Design review of a minibinder against a Gilliamella HigA antidote protein

The target is a HigA-family addiction module antidote protein from Gilliamella, or possibly one domain of it.

Target sequence: MIIGAFMEMFNPSHPGEILLDEVLPNTLNMTITDFAKHLGFSRETISRVLHGKAPISPTLAWRLELAGISTARMWLSLQSQYDLWQIKHKSNQPEIIRLVPCIDEDEDILRIAEDRLRNPGKIIEVNVDDL

Starting binder sequence: QSREELARHLRRYGVEYRPLDDGSVLDVDGGVRIPPNSPAMRRLMEEIREAAERTGSRLLDAQYQFLVAQAAQ

Backbone model:
Amino acid sequence: MIIGAFMEMFNPSHPGEILLDEVLPNTLNMTITDFAKHLGFSRETISRVLHGKAPISPTLAWRLELAGISTARMWLSLQSQYDLWQIKHKSNQPEIIRLVPCIDEDEDILRIAEDRLRNPGKIIEVNVDDL
Amino acid sequence: QSREELARHLRRYGVEYRPLDDGSVLDVDGGVRIPPNSPAMRRLMEEIREAAERTGSRLLDAQYQFLVAQAAQ
Repeated sequence: MIIGAFMEMFNPSHPGEILLDEVLPNTLNMTITDFAKHLGFSRETISRVLHGKAPISPTLAWRLELAGISTARMWLSLQSQYDLWQIKHKSNQPEIIRLVPCIDEDEDILRIAEDRLRNPGKIIEVNVDDL
Repeated sequence: QSREELARHLRRYGVEYRPLDDGSVLDVDGGVRIPPNSPAMRRLMEEIREAAERTGSRLLDAQYQFLVAQAAQ
């Protein structure tokens, strides 16, 4: 199934794992310790990011850019895409009812409005389970 | 070989080309700004896309997707 340009294989890697698997060994040839020292972080902080246990922070993303490793915006975009995908695919998510009508459903909105005009006594119930 | 090609593309994008806030890319080597909807930008994006396909690199794919998203602004 394809939704726009995105495919079902859209399961982004954690950006820290991309740094560990591709950038460090292929471009930088550095140990985790030396990498962390260069960026001004503890080894533990960087290791957590590289193993997908912590997000790339805005500070880390900026320091990656300063070090010539892509751009801060690219790293933060990747982190956001990963985080969003993880949330969308968690089980036991609450059901959220749309508050803003979908543009692709404009005809449905028009149909509801016409029903109200023909049946003025009809009340459309709105459920708000959680506030 | 594939490793060397990946390293070259990452260095090219991170060193020789500098993305700017307006969606353009500065070609540092030539001192030329590549506008976001220009033929030069499409050539750069296609080159990155092809390299991502050849290498299977998740980073090159991410760079391509990021440029596509900027172009849609």

Every structure and binding outcome described here was computed, and none was measured.

The first step put histidine in place of the binder's Arg3 and asparagine in place of Ala69. The predicted outcome was a more stable complex. His3 kept the packing against target Asn26 and added a hydrogen bond. Asn69 reached where alanine had not, resting against target Phe6 and hydrogen bonding to the backbone of Met7. Either gain could have helped, and this design became the parent, the base for further mutations.

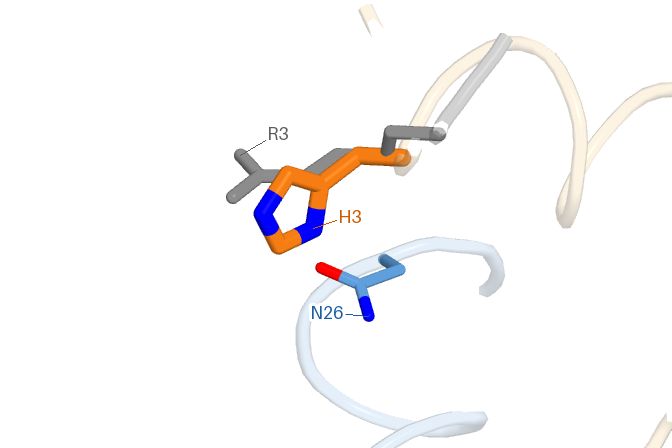
Histidine in place of Arg3 beside target Asn26, with the old side chain gray, the new one orange and the target blue. The close-ups each come from a single predicted structure, whose polar contacts are dashed; the text goes by what most predictions agree on, which may be fewer bonds.

Next came arginine in place of Glu4, glutamate in place of the binder's Asp21 and lysine in place of Arg58. The modelled effect was weaker binding. Arg58 had hydrogen bonded to target Ser13 and formed salt bridges with target Asp21 and Glu22. Lysine lost these despite its equal charge, perhaps because it lacks arginine's broad, branched tip. The binder's Glu21 also loosened its hold on target Arg73, while position 4 stayed out of contact. The parent was kept.

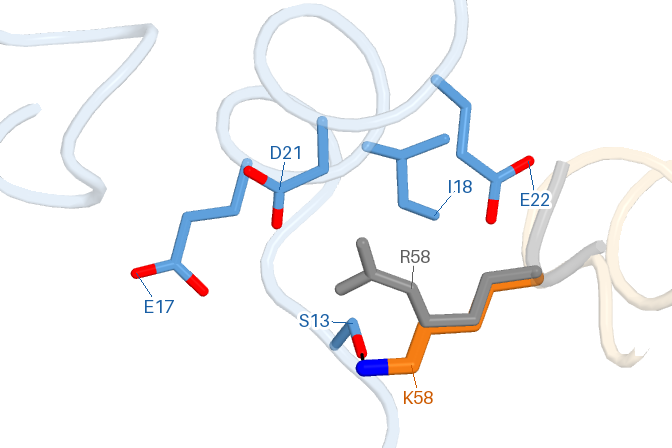
Lysine in place of Arg58, with target Ser13, Asp21 and Glu22.

Isoleucine in place of Arg11, glutamate in place of the binder's Asp21 and tryptophan in place of Asp61 left a stronger binder, by prediction. This time Glu21 retained the salt bridge to target Arg73, casting more suspicion on the earlier Lys58. Ile11 made no steady contact, and Trp61 only grazed target Met7 and Met9. The gains lay nearby in the third helix, where Tyr64 settled against target Met7 and Gln65 hydrogen bonded to that residue's backbone and to target Gln81. All three mutations were carried forward.

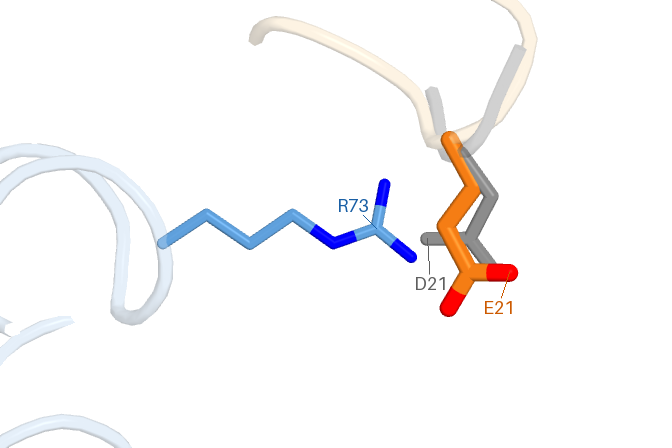
Glutamate in place of the binder's Asp21, with target Arg73.

With leucine in place of Ile48 and glutamate in place of Asn69, predicted affinity fell sharply. Position 48 touched the target in neither form. Glu69 found target Gln81 but gave up Phe6 and the Met7 backbone, and the binder's Gln65 lost Met7 too. A carboxylate cannot donate a hydrogen bond as an amide can, which may explain the release of this target loop. Both mutations were dropped.

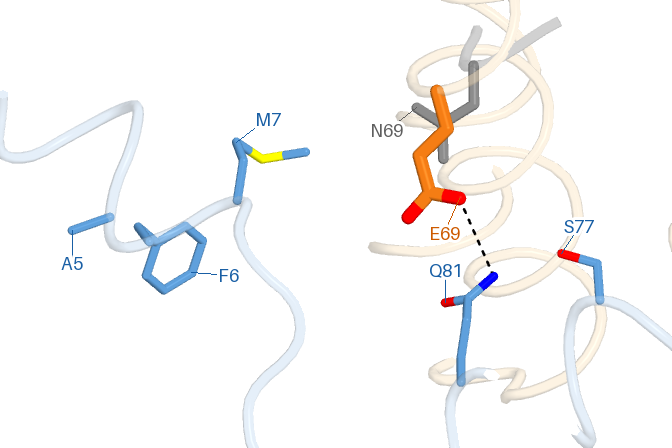
Glutamate in place of Asn69, with target Phe6, Met7 and Gln81.

The following step tried asparagine in place of Arg18, aspartate in place of Ala62 and isoleucine in place of Ala71. The computed outcome was a greatly destabilized complex with no reliable binding arrangement, so the parent stayed. Of the original residues, only Ala62 had touched the target, at Leu78. Pushing a charge against that hydrophobic side chain was the likeliest problem.

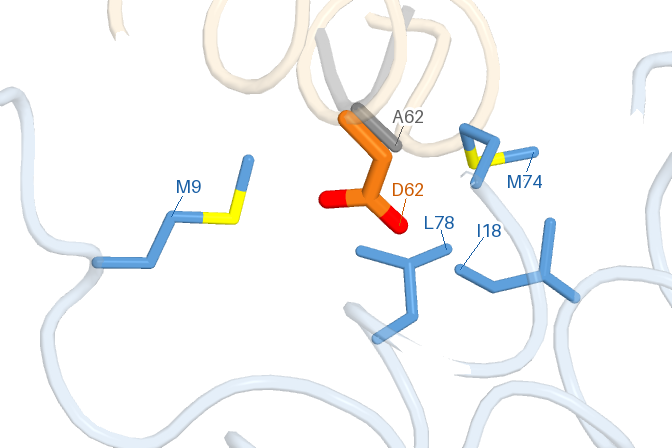
Aspartate in place of Ala62, overlaid on the parent's pose, with target Met9, Ile18, Met74 and Leu78.

For isoleucine in place of Leu10, tyrosine in place of Arg58 and methionine in place of Tyr64, the prediction was much weaker binding. The variant could not be placed with confidence and was discarded. Tyrosine could not have reproduced Arg58's salt bridges, although Tyr64's contact with target Met7 and Leu10's light touch on target Thr27 were also at stake.

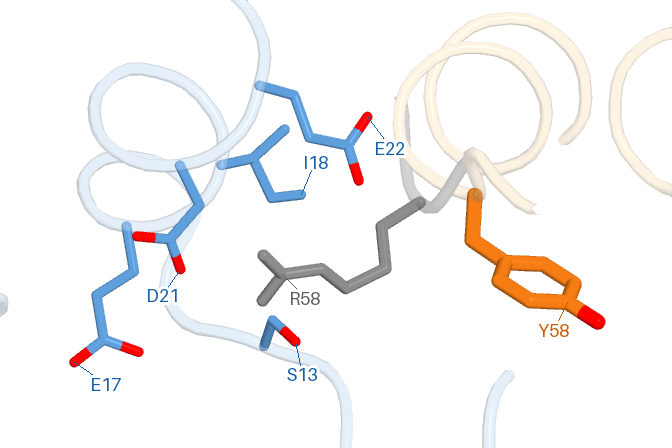
Tyrosine in place of Arg58, overlaid on the parent's pose, with target Ser13, Asp21 and Glu22.

Alanine in place of Gly14, glutamate in place of Leu20 and tryptophan in place of Gln73 made a binder predicted to be weaker, and the parent remained. Ala14 still brushed target Ser70 but no longer Gly68. Positions 20 and 73 lost faint contacts with target Arg73 and Phe6, respectively. Such marginal changes did not clearly explain the result.

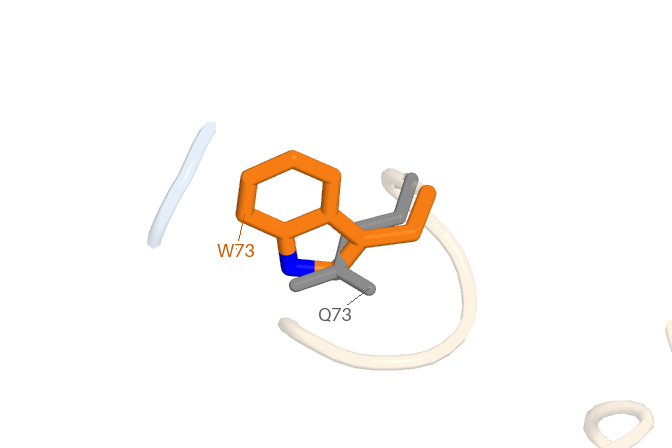
Tryptophan in place of Gln73, with the old binder overlaid on the new pose and no target residue near enough to draw.

Given valine in place of Ala62 and isoleucine in place of Phe66, affinity was expected to drop steeply. No dependable pose emerged, and neither mutation was kept. Ala62 had sat against target Leu78, and Phe66 had lain across target Arg73, Met74 and Ser77. Both replacements were hydrophobic, so shape was the probable issue: valine adds bulk, isoleucine lacks a flat ring, and both branch close to the backbone, which suits helices poorly.

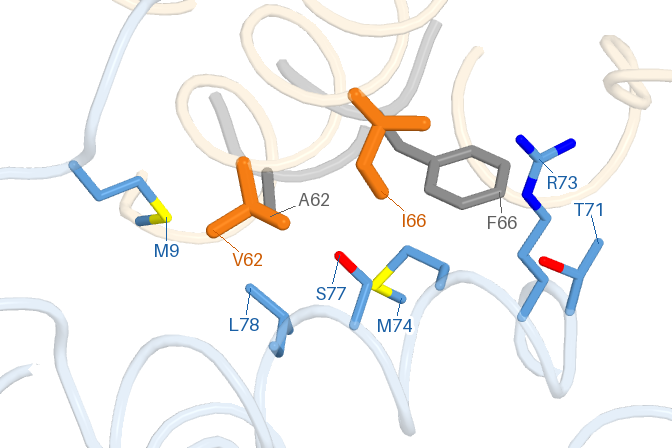
Valine in place of Ala62 and isoleucine in place of Phe66, with target Arg73, Met74, Ser77 and Leu78.

Another step combined valine in place of Leu59 with tyrosine in place of Phe66. The modelled outcome was severe destabilization without a trustworthy pose, leaving the parent unchanged. Leu59 had nestled against target Ile18 and Trp75 while its backbone bonded to target Glu22. Valine's branching may have disturbed this end of the third helix, or tyrosine's hydroxyl may not have fitted at position 66.

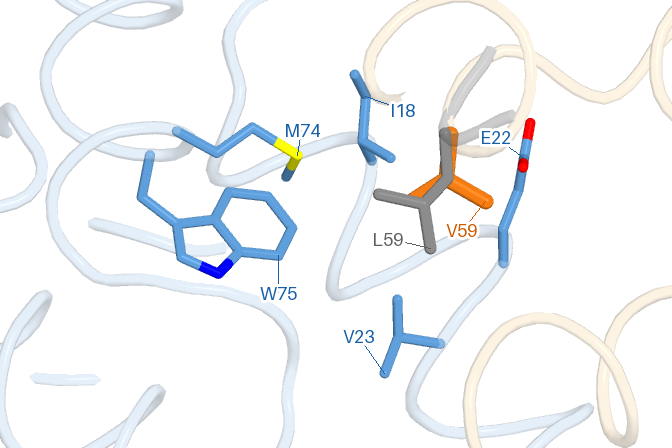
Valine in place of Leu59, with target Ile18, Glu22 and Trp75.

Methionine in place of Leu6, asparagine in place of Ser57 and phenylalanine in place of Gln65 were together predicted to weaken binding greatly, and were set aside. Met6 lost a faint contact with target Asn26. Phe65 still lay against target Met7 and Met9 but could not make glutamine's hydrogen bonds, and the binder's Tyr64 left Met7. Asn57 bonded to target Glu22 as serine had, yet the backbone bonds to Glu22 from Arg58 and Leu59 disappeared. Either polar network could have accounted for the loss.

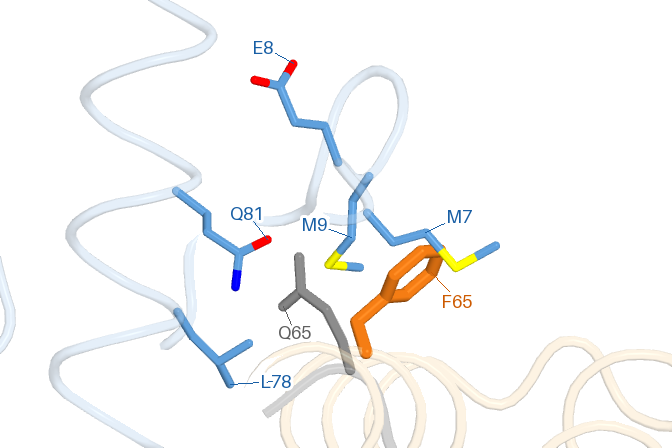
Phenylalanine in place of Gln65, with target Met7, Met9 and Gln81.

Leucine in place of Trp61 and glutamine in place of Tyr64 left a weaker binder in the model, so the parent stood. Neither new residue held the target, and Gln65 lost its contacts with target Met7 and Gln81. The aromatic pair may have helped hold the target's Met7 loop where Gln65 could reach it.

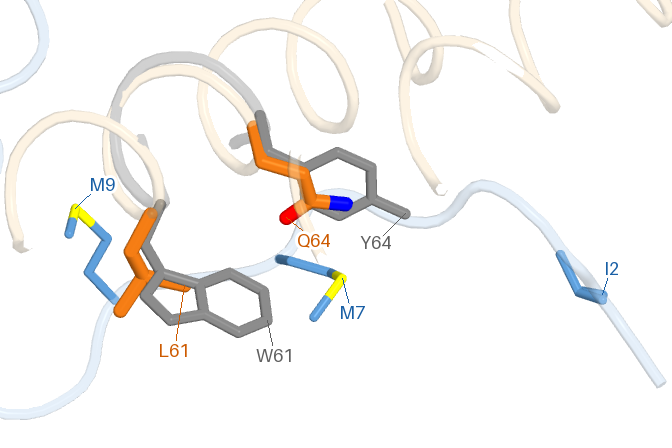
Leucine in place of Trp61 and glutamine in place of Tyr64, with target Ile2, Met7 and Met9.

With leucine in place of Gly14 and alanine in place of Leu59, predicted affinity rose. Glycine had only skimmed the target, whereas Leu14 packed against target Val23 and made a backbone-to-backbone hydrogen bond with Ser70. Ala59 surrendered target Ile18 and Trp75 but kept its backbone bond to Glu22. In the first helix, Ala7 and Leu10 now met target Asn26, and Leu10 also met Glu22. Moving bulk from position 59 to 14 may have seated that helix closer. This design became the parent, and it suggested that lost bulk alone had not explained the Val59 variant.

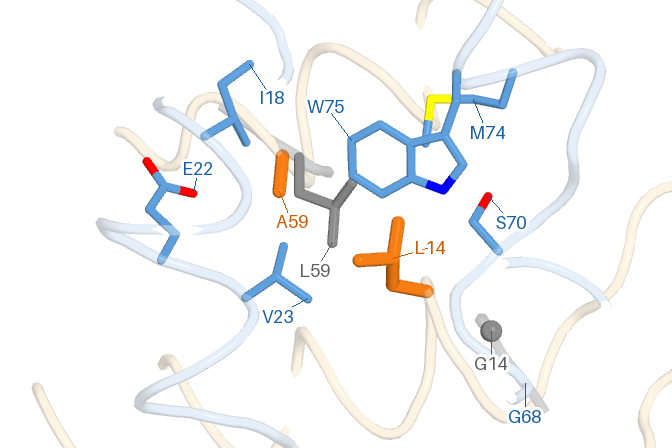
Leucine in place of Gly14 and alanine in place of Leu59, with target Ile18, Glu22, Val23, Ser70 and Trp75.

Then came methionine in place of Leu6, phenylalanine in place of Leu10 and arginine in place of Glu21. The predicted outcome was a far less stable complex, and none was retained. Met6 preserved the contact with target Asn26, while Phe10 traded Asn26 for target Val23 and Thr27. Glu21 had by now only grazed target Arg73, but Arg21 brought a like charge close to it. Repulsion or the larger ring may have shifted the binder, since Trp61 lost target Met7 and Gln63 lost its bond to target Ser70.

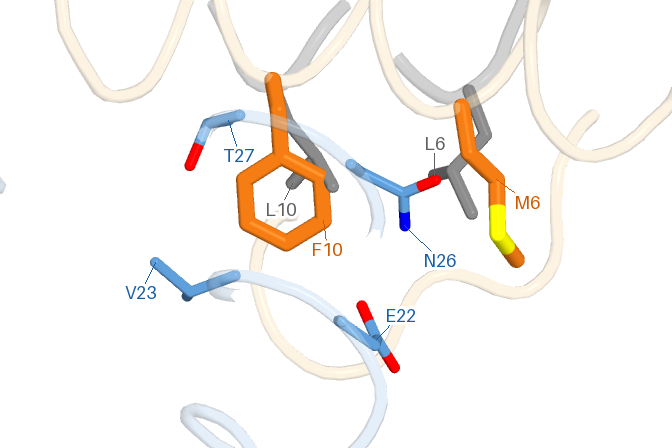
Phenylalanine in place of Leu10 and methionine in place of Leu6, with target Glu22, Val23, Asn26 and Thr27.

Glutamine in place of both Arg42 and Ala62 was computed to weaken binding drastically. No credible pose was found, and the parent was kept. Arg42 had made no steady target contact, which pointed to position 62. Charged, hydrophobic and neutral polar replacements there had now all accompanied large losses, suggesting little room beside target Leu78.

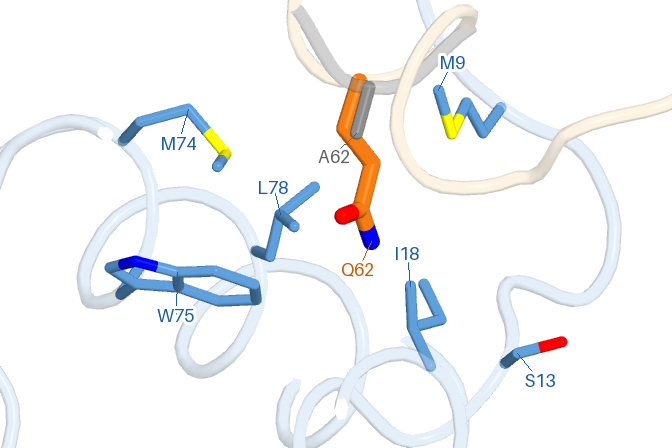
Glutamine in place of Ala62, overlaid on the parent's pose, with target Met9, Ile18, Met74 and Leu78.

Leucine in place of each of Ala7, Val15 and Ala72 gave a binder expected to be weaker, which was not pursued. Leu7 added target Thr27 to its Asn26 contact, Leu15 moved from Thr27 to target Ile69, and Leu72 added target Ala5 to Phe6. However, Trp61 and Gln63 again lost their partners, so the extra bulk may have displaced the binder.

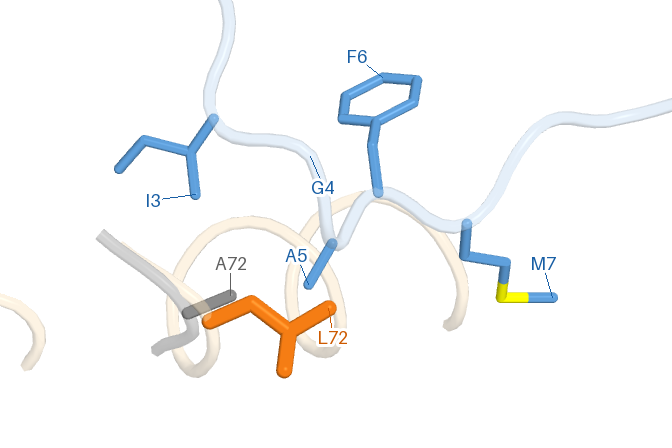
Leucine in place of Ala72, with target Ala5, Phe6 and Met7.

With methionine in place of Leu6 and alanine in place of Glu21, predicted affinity stayed about the same, and so did the parent. Met6 rested on target Asn26 as leucine had, and Ala21 grazed target Arg73 as glutamate had. The acid thus seemed dispensable in this parent, and Phe10 or Arg21 looked more responsible than Met6 for their earlier shared loss.

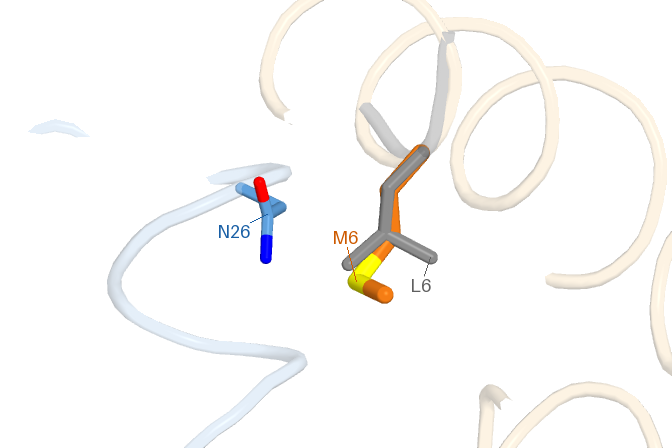
Methionine in place of Leu6, with target Asn26.

A further step placed tyrosine in place of Ser57 and leucine in place of Ala72. The computed outcome was strong destabilization, and both were dropped. Tyr57 leaned on target Glu22 without serine's hydrogen bond, and Leu72 exchanged target Phe6 for Ala5. Elsewhere, Leu6 lost target Asn26, Gln65 lost target Met9 and Asn69 lost the target's Met7 backbone. Enlarging residues at both ends of the third helix apparently upset its fit.

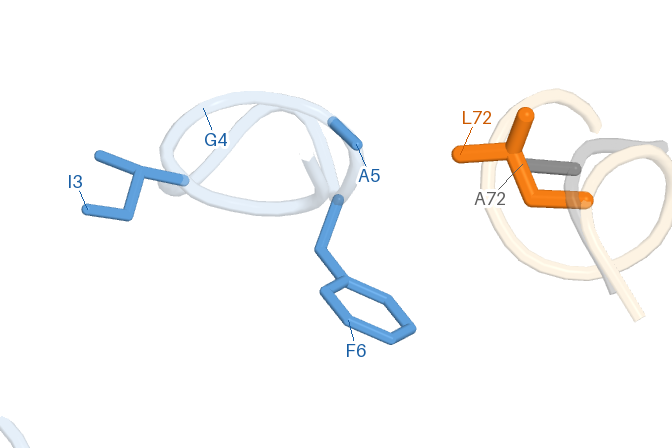
Leucine in place of Ala72, with target Gly4, Ala5 and Phe6.

Serine in place of Val15 and asparagine in place of Ser57 were predicted to weaken binding greatly, so the parent held. Asn57 kept the hydrogen bond to target Glu22, and both it and Arg58 gained packing there. Ser15 abandoned target Thr27 for the backbone of Gly68, while Ala7, Leu10 and Ile11 lost packing against target Asn26, Glu22 and Thr27, respectively. The new contacts seemingly did not repay the loosening of the first helix.

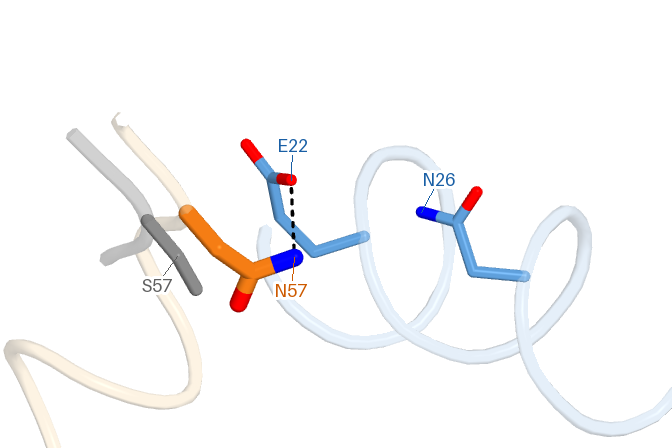
Asparagine in place of Ser57, with target Glu22 and Asn26.

The best design overall came from the step that introduced Leu14 and Ala59, and it also carried His3, Ile11, Glu21, Trp61 and Asn69. It had a confidently modelled interface and was predicted to bind far better than the starting design.

Final binder sequence: QSHEELARHLIRYLVEYRPLEDGSVLDVDGGVRIPPNSPAMRRLMEEIREAAERTGSRALWAQYQFLVNQAAQ

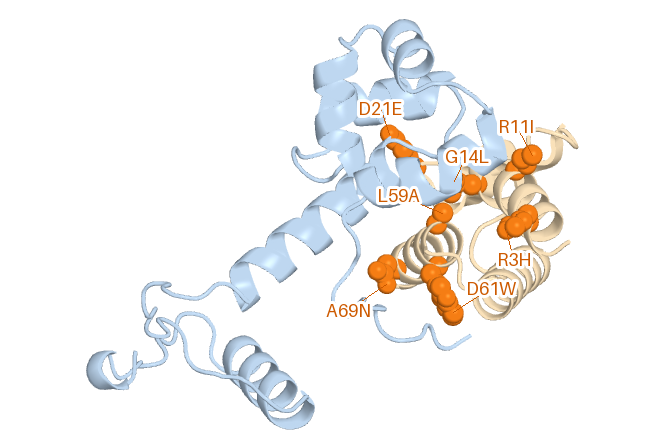
The final complex, with the target pale blue, the binder pale orange and side chains that differ from the start as orange spheres.

Since mutations were always combined, preferences at single positions remain inferences. The predictions favor a polar anchor around target Glu22, with a small hydrogen-bonding serine at binder position 57, backbone bonds from 58 and 59, and arginine at 58 to reach target Ser13, Asp21 and Glu22. Along the third helix, they favor alanine at 62 against target Leu78 and phenylalanine at 66 against target Arg73 and Met74. The target loop from Phe6 to Met9 appears to suit aromatics at binder positions 61 and 64, amides at 65 and 69, and alanine at 72.

Against target Val23, Asn26 and Thr27, the predictions favor small to medium hydrophobic residues in the first helix: Ala7, Leu10, Ile11, Val15 and Leu14, the last paired with Ala59. Position 6 accepted leucine or methionine, and position 21 glutamate or alanine. They argue against enlarging positions 57, 62 or 72, replacing Arg58 or Phe66 even with close relatives, giving up the amides that bond to the target's Met7 backbone, and placing positive charge beside target Arg73.